# Shaping a nanobody against GreA

The target is GreA from Betaproteobacteria, a transcription elongation factor. The site is a patch of strands and loops where acidic side chains surround small hydrophobic ones.

Target sequence: MEGKLSAAQIIDPTQLDAGGKVVFGATVDLEDENSGDAVTYQIVGEDEADLKQGLINVSSPIARALIGKEEGDTAEVQAPGGVRRYEVVAVRYI

Starting nanobody: QVQLVESGGGLVQPGGSLRLSCAASGSVFSVRLFGWYRQAPGEQRESVASMIGNGKTNYADSVKGRFTISRDNAKNTVALQMNSLKPEDTAVYYCHAIEFRFLPADNYWGQGTQVTVSS

Backbone model:
């Protein structure tokens, strides 16, 4: 399944029933498997991104790795310090 | 708040088995992930096994087929059954839990239990 919707489609995350899959607008609770730390991100558009508030750009490497994943899946992201692995703990549509 | 206490570590011969137990107490309802990490001397801490709220599990490649994480909700315990143990499994094993009730999420760690696999 494609993890990205067309530009002609506007998504309201409170109205999505994506069956637990990460899509644009979803809020994703993660475990960083390198450290055991928890992190929560919401996938948003470029103009809404604010990493300090946990709002990540849909086009970012982390968001691209998360789109299409389900609760219990892992996502790997290439970073300067090597590959970071995240476990998707929960997917929420607020 | 959640408290975690591990037990079941010890000395075992290669090929042997151990069962680690993690007793969780406090406000455990909001915990969304239980896991086990391990750390050998001079090594970075590494994920061994995890279980999330829907029961799905993940394992490190090095332990797949040998280790099994399980949960007993009635006793609020999480266990790690370790079979076919190898010397490279020697480490301190830590129980881990994540609560996603508030931001930032709360991480909880036990004090650790030593597992030594040696002749």

All structures and outcomes here are computed predictions, with no measured affinities behind them. Residues are numbered sequentially along each chain, not by an antibody scheme.

Initially, binder Leu33, Ile52 and Phe100 gather around target Val89. Binder Tyr37 and His96 hydrogen-bond to target Glu31, and binder Ser50 and Asn58 to target Glu87. Each step makes substitutions in the reference, meaning the best nanobody so far, and is compared with it.

## CDR2 and its neighbouring loops

### Step 1

Problem: What follows from p.Arg32Ile in CDR1 with p.Ser50Met in CDR2?

Solution: The pair ranks worse. Binder Ile32 rests against target Val89, which arginine only grazed, but Met50 replaces serine's hydrogen bond to target Glu87 with simple packing. Binder His96 also loses its packing against target Glu31. These losses may outweigh the added hydrophobic contact.

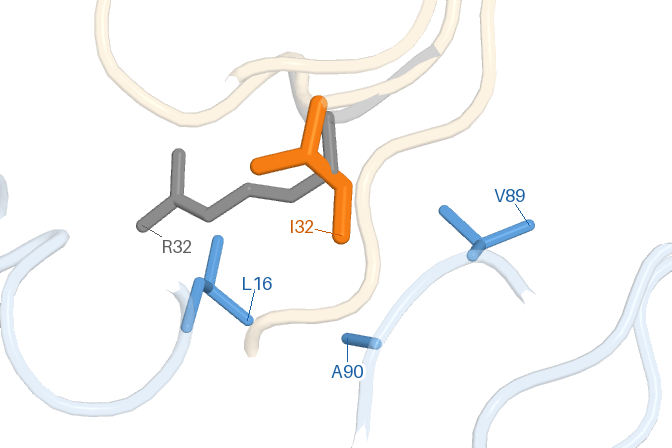
Binder p.Arg32Ile near target Leu16, Val89 and Ala90, with the old binder laid onto the new pose (old side chain gray, new orange, target blue). Each close-up shows one of several predicted models, with close polar atoms joined by dashes; the discussion ignores those that don't recur across predictions.

### Step 2

Problem: How do p.Ser50Gln and p.Asn54Tyr, both in CDR2, fare?

Solution: They bring a large predicted loss, with no reliable placement of the nanobody. In the reference, Ser50 bonds to target Glu87 and Asn54 skims target Glu71. Both replacements are larger, so crowding is possible, though no contacts confirm it.

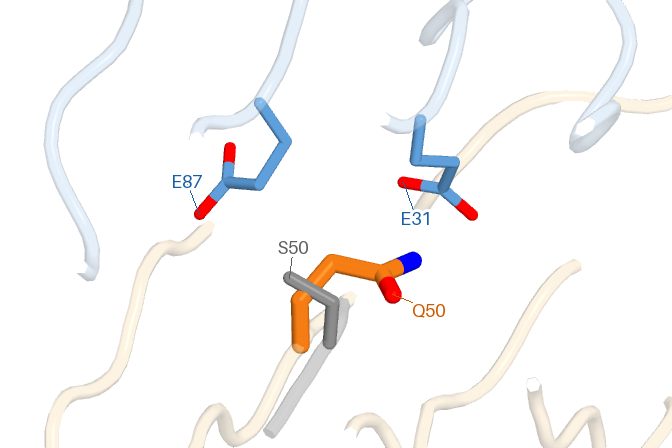
Binder p.Ser50Gln beside target Glu31 and Glu87.

### Step 3

Problem: What happens with p.Lys56Tyr in CDR2 and p.Ile98Lys in CDR3?

Solution: The variant ranks far worse, and its pose is uncertain. Binder Lys56 originally lies against target Gly72, and binder Ile98 against target Glu31 and Ala38. Lysine might seem a natural partner for glutamate, but position 98 may be too enclosed for a charge.

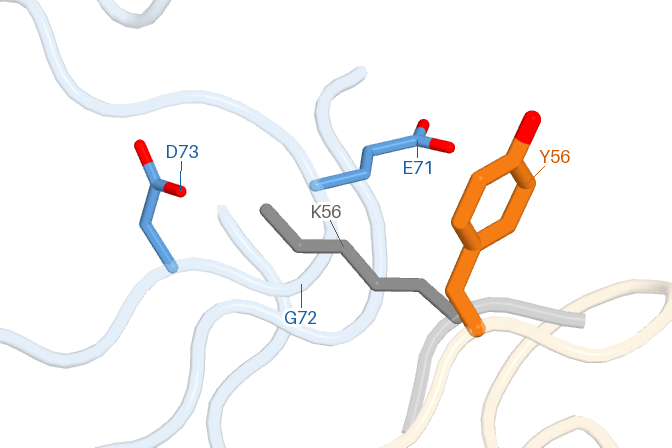
Binder p.Lys56Tyr, laid onto the earlier pose, near target Glu71, Gly72 and Asp73.

### Step 4

Problem: Where does p.Leu33Ile in CDR1 with p.Asn58Tyr in CDR2 land?

Solution: It comes out far behind in the prediction, without a dependable pose. Binder Asn58 normally bonds to target Glu87 and the Gly72 backbone, a bridge tyrosine probably cannot reproduce. Isoleucine's different branching could also disturb the fit of binder Leu33 against target Glu31 and Val89.

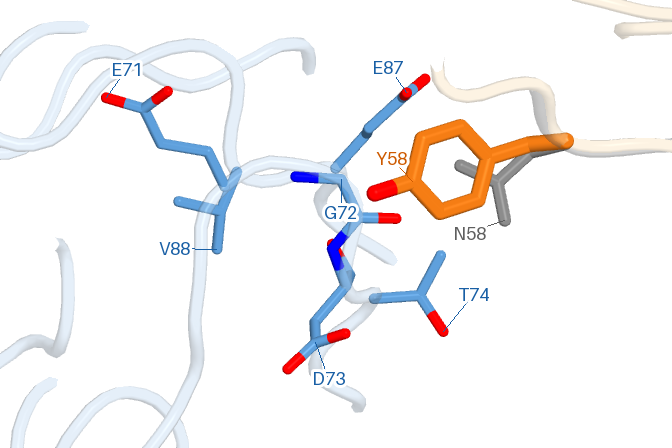
Binder p.Asn58Tyr, laid onto the earlier pose, near target Gly72, Thr74 and Glu87.

## The aliphatic contacts around target Val89 and Ala38

### Step 5

Problem: What is the effect of p.Ile52Arg in CDR2 with p.Ile98Pro in CDR3?

Solution: The pair is predicted to be strongly deleterious, and no convincing complex emerges. Binder Ile52 covers target Glu71 and Val89, so arginine would bring charge to a partly nonpolar spot. Proline may separately distort the CDR3 backbone.

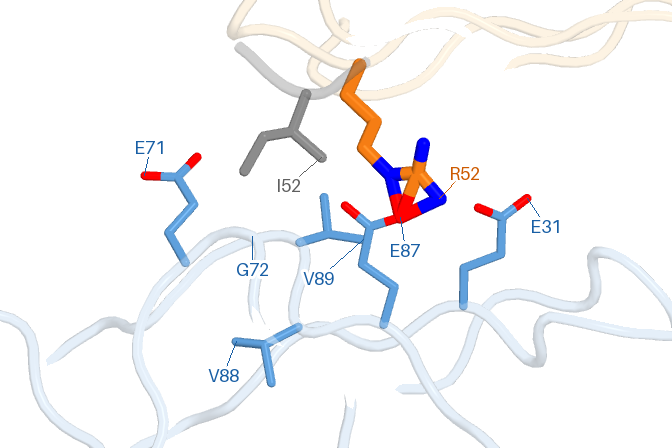
Binder p.Ile52Arg among target Glu71, Glu87 and Val89.

### Step 6

Problem: How do rings at these positions, p.Ile52His and p.Ile98Tyr, compare with the reference?

Solution: They rank far worse and leave the pose unresolved. Flat, partly polar rings may fit poorly where the isoleucines meet target Val89 and Ala38, but their separate effects are unknown.

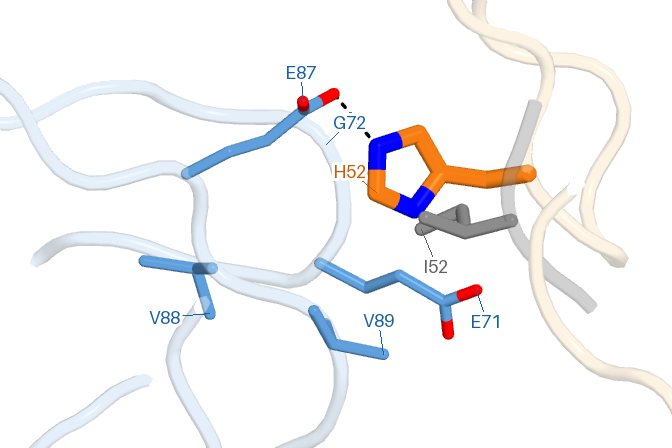
Binder p.Ile52His near target Glu71, Gly72 and Val89.

### Step 7

Problem: What comes of p.Leu33Pro in CDR1 with p.Lys56Arg in CDR2?

Solution: The predicted loss is large, and the docking is unreliable. Arginine preserves the charge beside target Gly72. Proline seems the likelier cause, since it shortens the side chain reaching target Glu31 and Val89 and constrains the backbone.

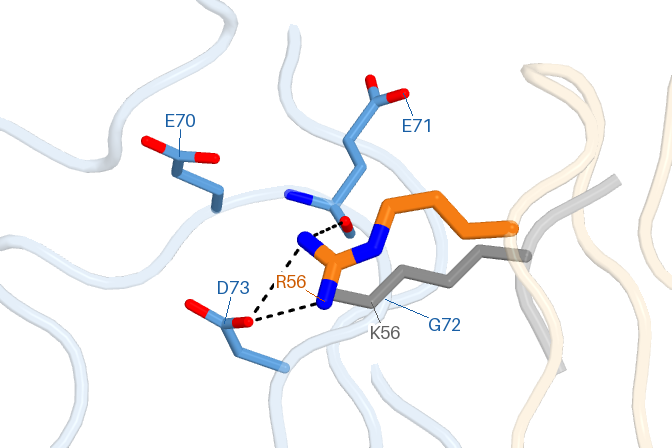
Binder p.Lys56Arg beside target Glu70, Glu71, Gly72 and Asp73.

### Step 8

Problem: What if p.Ile52Arg is paired with p.Ile98Leu?

Solution: This variant ranks far worse, with no trustworthy pose. Leucine preserves the hydrophobic character facing target Glu31 and Ala38, so suspicion falls on arginine beside target Val89, although it is not tested alone.

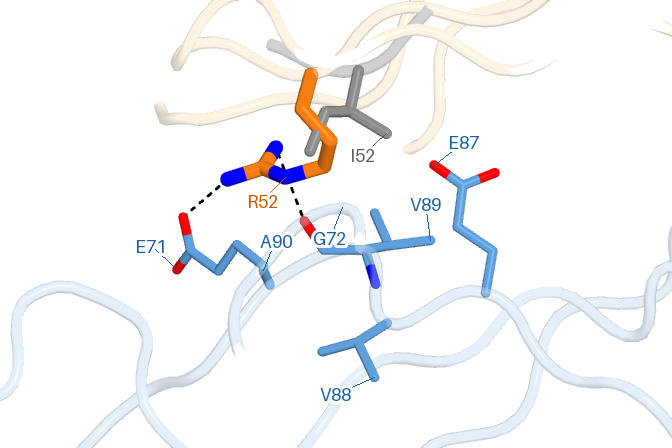
Binder p.Ile52Arg near target Glu71, Glu87, Val89 and Ala90.

## The target's strand surface

### Step 9

Problem: How does the design respond to p.Asn58Tyr in CDR2 and p.Phe100Tyr in CDR3?

Solution: It falls far behind in the prediction and cannot be placed with confidence. Binder Phe100 lies across target Asp29, Ala38 and Val89, where an added hydroxyl could be costly to bury. Losing the hydrogen bonds of binder Asn58 is an equally plausible cause.

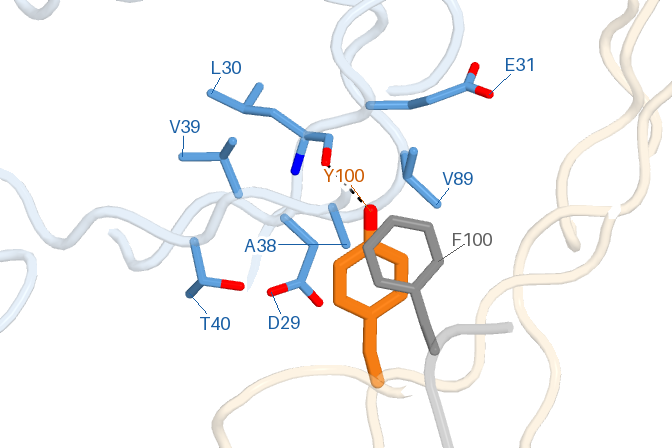
Binder p.Phe100Tyr over target Asp29, Ala38 and Val89.

### Step 10

Problem: What do p.Leu33Phe in CDR1 and p.Ser50Arg in CDR2 do together?

Solution: They are predicted to be neutral, so the reference stays. Binder Phe33 keeps leucine's partners, and Arg50 forms salt bridges with target Glu31, Glu33 and Glu87. Binder Lys56 and Asn107 gain hydrogen bonds to the target backbone. However, binder Tyr37 loses its bond to the target Gly36 backbone, and binder His96 its bond to target Glu31. These losses, plus the cost of stripping water from charges, may cancel the gains.

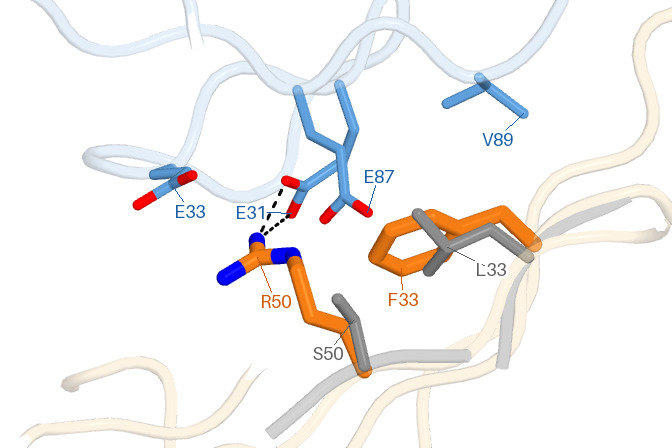
Binder p.Leu33Phe and p.Ser50Arg with target Glu31, Glu33, Glu87 and Val89.

### Step 11

Problem: How do p.Ile98Lys and p.Leu103Pro, both in CDR3, turn out?

Solution: A large predicted loss follows, with no settled binding geometry. Lysine again puts charge at a hydrophobic position, while proline replaces the leucine leaning on target Thr40 and may reshape the loop.

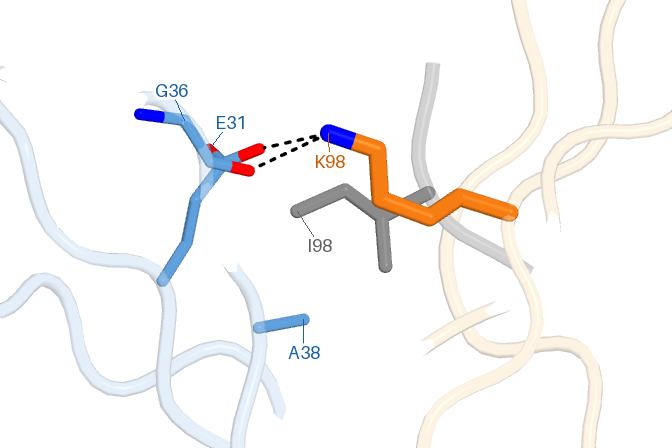
Binder p.Ile98Lys beside target Glu31, Gly36 and Ala38.

### Step 12

Problem: What results from p.Arg32Asn in CDR1 with p.Asn107Ala in CDR3?

Solution: The pair ranks better and becomes the reference. Binder position 32 still only brushes target Val89, and position 107 goes from skimming target Gly36, Asp37 and Ala38 to skimming Gly36 alone. Binder Phe100 gains contact with target Leu30, while binder His96 loses packing against target Glu31. Smaller rim residues may let the core settle, but the contacts do not clearly explain the gain.

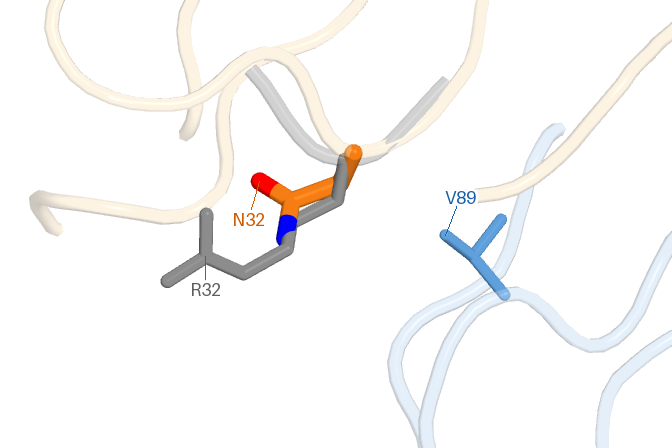
Binder p.Arg32Asn near target Val89.

## The hydrogen bonds around target Gly72 and Glu31

### Step 13

Problem: With Asn32 and Ala107 carried forward, how do p.Lys56Gly and p.Asn58Gln in CDR2 fare?

Solution: The modelled interaction gets weaker. In this reference, binder Lys56 forms a salt bridge with target Glu70, bonds to the Glu71 backbone and touches Gly72; glycine holds none of these. Binder Gln58 keeps the bond to target Gly72 and adds others to the Asp73 backbone and Thr74, but merely rests against Glu87. The new bonds apparently do not repay the losses.

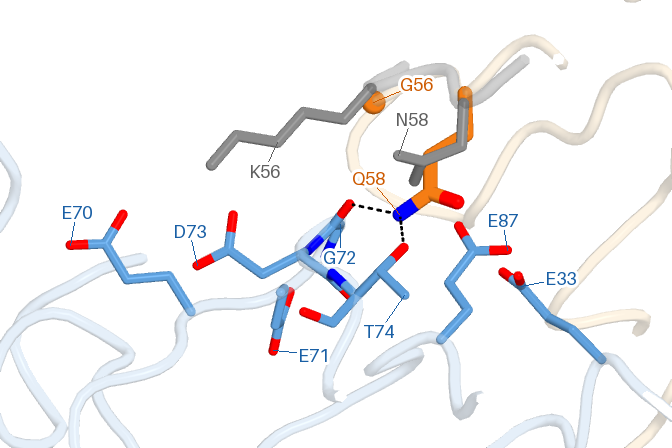
Binder p.Asn58Gln and p.Lys56Gly with target Glu70, Gly72, Thr74 and Glu87.

### Step 14

Problem: What follows from p.His96Ser and p.Phe100Tyr in CDR3?

Solution: They are predicted to be strongly deleterious, leaving no credible pose. Serine is probably too short to reproduce histidine's bonds to target Glu31 and the Gly36 backbone. Tyrosine may also unsettle the ring's fit against target Asp29, Leu30, Ala38 and Val89.

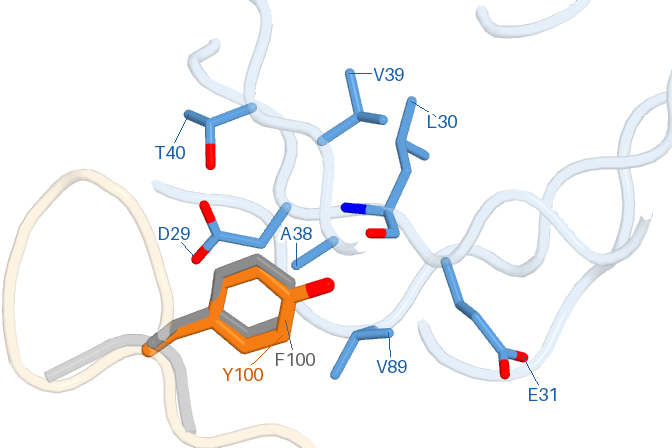
Binder p.Phe100Tyr, laid onto the earlier pose, over target Asp29, Leu30, Ala38 and Val89.

### Step 15

Problem: Where does p.Leu33Phe in CDR1 with p.Asn58Asp in CDR2 rank?

Solution: It ranks about level and is not kept. Binder Phe33 again meets target Glu31 and Val89. Binder Asp58 trades bonds to target Gly72 and Glu87 for one to Thr74, and sits near the like charges of Glu33 and Glu87. Binder His96 also loses its bond to target Glu31. The contacts leave this tolerance unexplained.

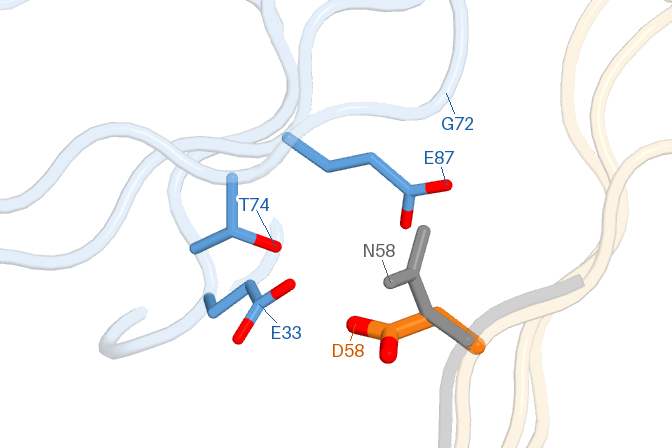
Binder p.Asn58Asp among target Glu33, Gly72, Thr74 and Glu87.

## CDR3 and the adjoining acidic patch

### Step 16

Problem: What is the effect of p.Ile98Leu with p.Pro104Ser in CDR3?

Solution: This is a predicted gain, and the variant becomes the reference. Binder Leu98 keeps the contacts with target Glu31 and Ala38, and binder His96 regains its packing against that glutamate. Position 104 makes no lasting target contact before or after. Leucine's shape or a more flexible loop could be responsible. The result also strengthens the suspicion against binder Arg52 in step 8.

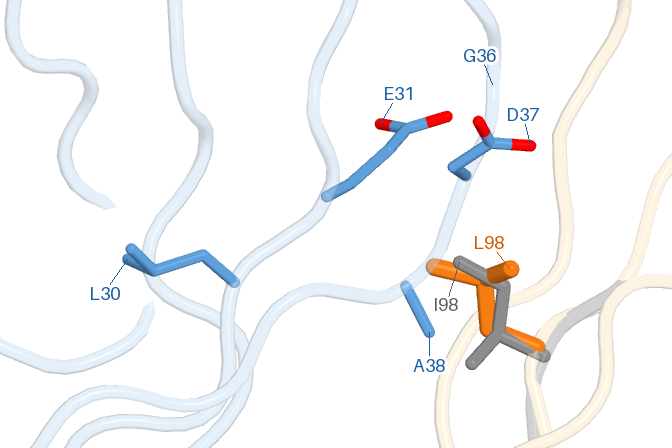
Binder p.Ile98Leu beside target Glu31, Gly36, Asp37 and Ala38.

### Step 17

Problem: With Leu98 and Ser104 carried forward, what do p.Leu98His and p.Phe100Asn do?

Solution: The modelled interaction gets much weaker. Binder His98 retains leucine's contacts and bonds to the target Gly36 backbone. Binder Asn100 bonds to target Asp29 and Thr40 but gives up Leu30, Ala38 and Val89. Elsewhere, binder Asn54 and the Phe102 backbone bond to target Glu71 and Arg92 respectively, binder Asn32 settles against target Val89, and binder His96 loses packing against target Glu31. Extra hydrogen bonds, which compete with water, seem a poor exchange for hydrophobic coverage.

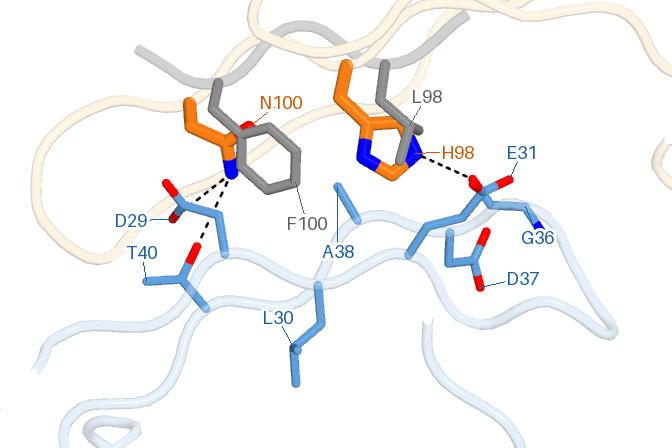
Binder p.Leu98His and p.Phe100Asn with target Asp29, Glu31, Gly36, Ala38 and Thr40.

### Step 18

Problem: How do p.Ser50Pro in CDR2 and p.Phe102Leu in CDR3 fare?

Solution: They come out behind in the prediction. Binder Pro50 cannot donate serine's hydrogen bond to target Glu87, and binder Leu102 loses a glancing contact with target Arg92. Binder Ser47, Asn58 and Leu98 gain packing against target Glu33, Thr74 and Asp37 respectively, but binder Phe100 leaves target Leu30. The added packing apparently does not compensate.

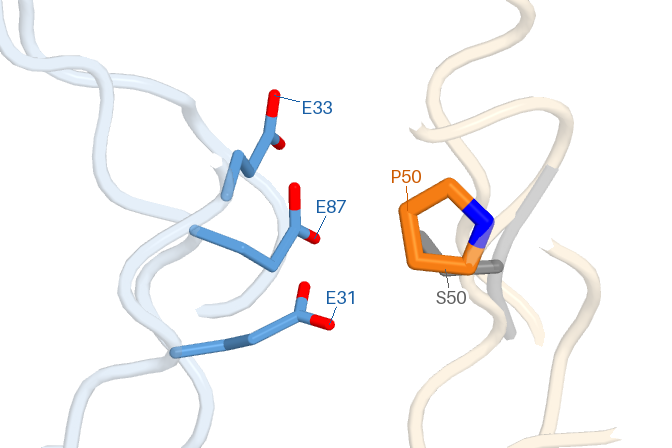
Binder p.Ser50Pro near target Glu31, Glu33 and Glu87.

## The whole interface

The best design is that of step 16, carrying p.Arg32Asn, p.Ile98Leu, p.Pro104Ser and p.Asn107Ala. It ranks far better than the start, and its interface is confidently predicted.

Final nanobody: QVQLVESGGGLVQPGGSLRLSCAASGSVFSVNLFGWYRQAPGEQRESVASMIGNGKTNYADSVKGRFTISRDNAKNTVALQMNSLKPEDTAVYYCHALEFRFLSADAYWGQGTQVTVSS

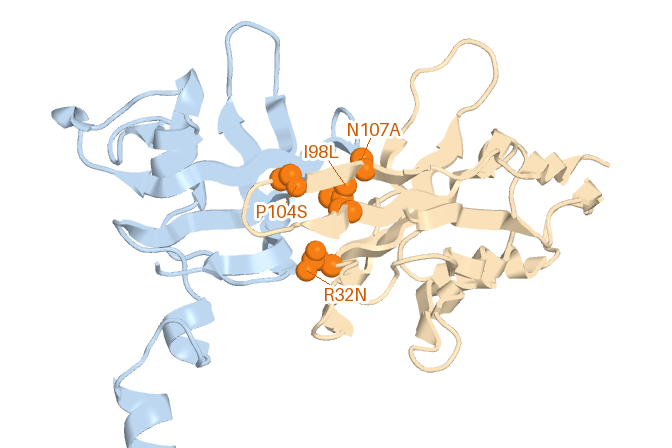
The final complex, with the target pale blue, the binder pale orange and side chains that differ from the start as orange spheres.

The predictions favor a hydrophobic centre: binder Leu33 and Ile52 against target Val89, an aliphatic residue at binder position 98 over target Glu31 and Ala38, and binder Phe100 spanning target Asp29, Leu30, Ala38 and Val89. Phenylalanine also appears tolerated at binder position 33.

Around that centre, they favor well-placed polar groups. Binder Tyr37 and His96 bond to target Glu31, binder Ser50 and Asn58 to target Glu87, and binder Lys56 pairs with target Glu70. The predicted gains preserve these residues while trimming the rim and adjusting CDR3.

Because substitutions come in pairs, warnings about single positions remain inferences. The predictions disfavor designs with charged or polar residues at binder positions 52, 98 and 100, tyrosine at 58, or proline at contact positions. Although this site is acidic, extra positive charge and extra hydrogen bonds do not by themselves bring a predicted gain, so preserving the hydrophobic fit comes first.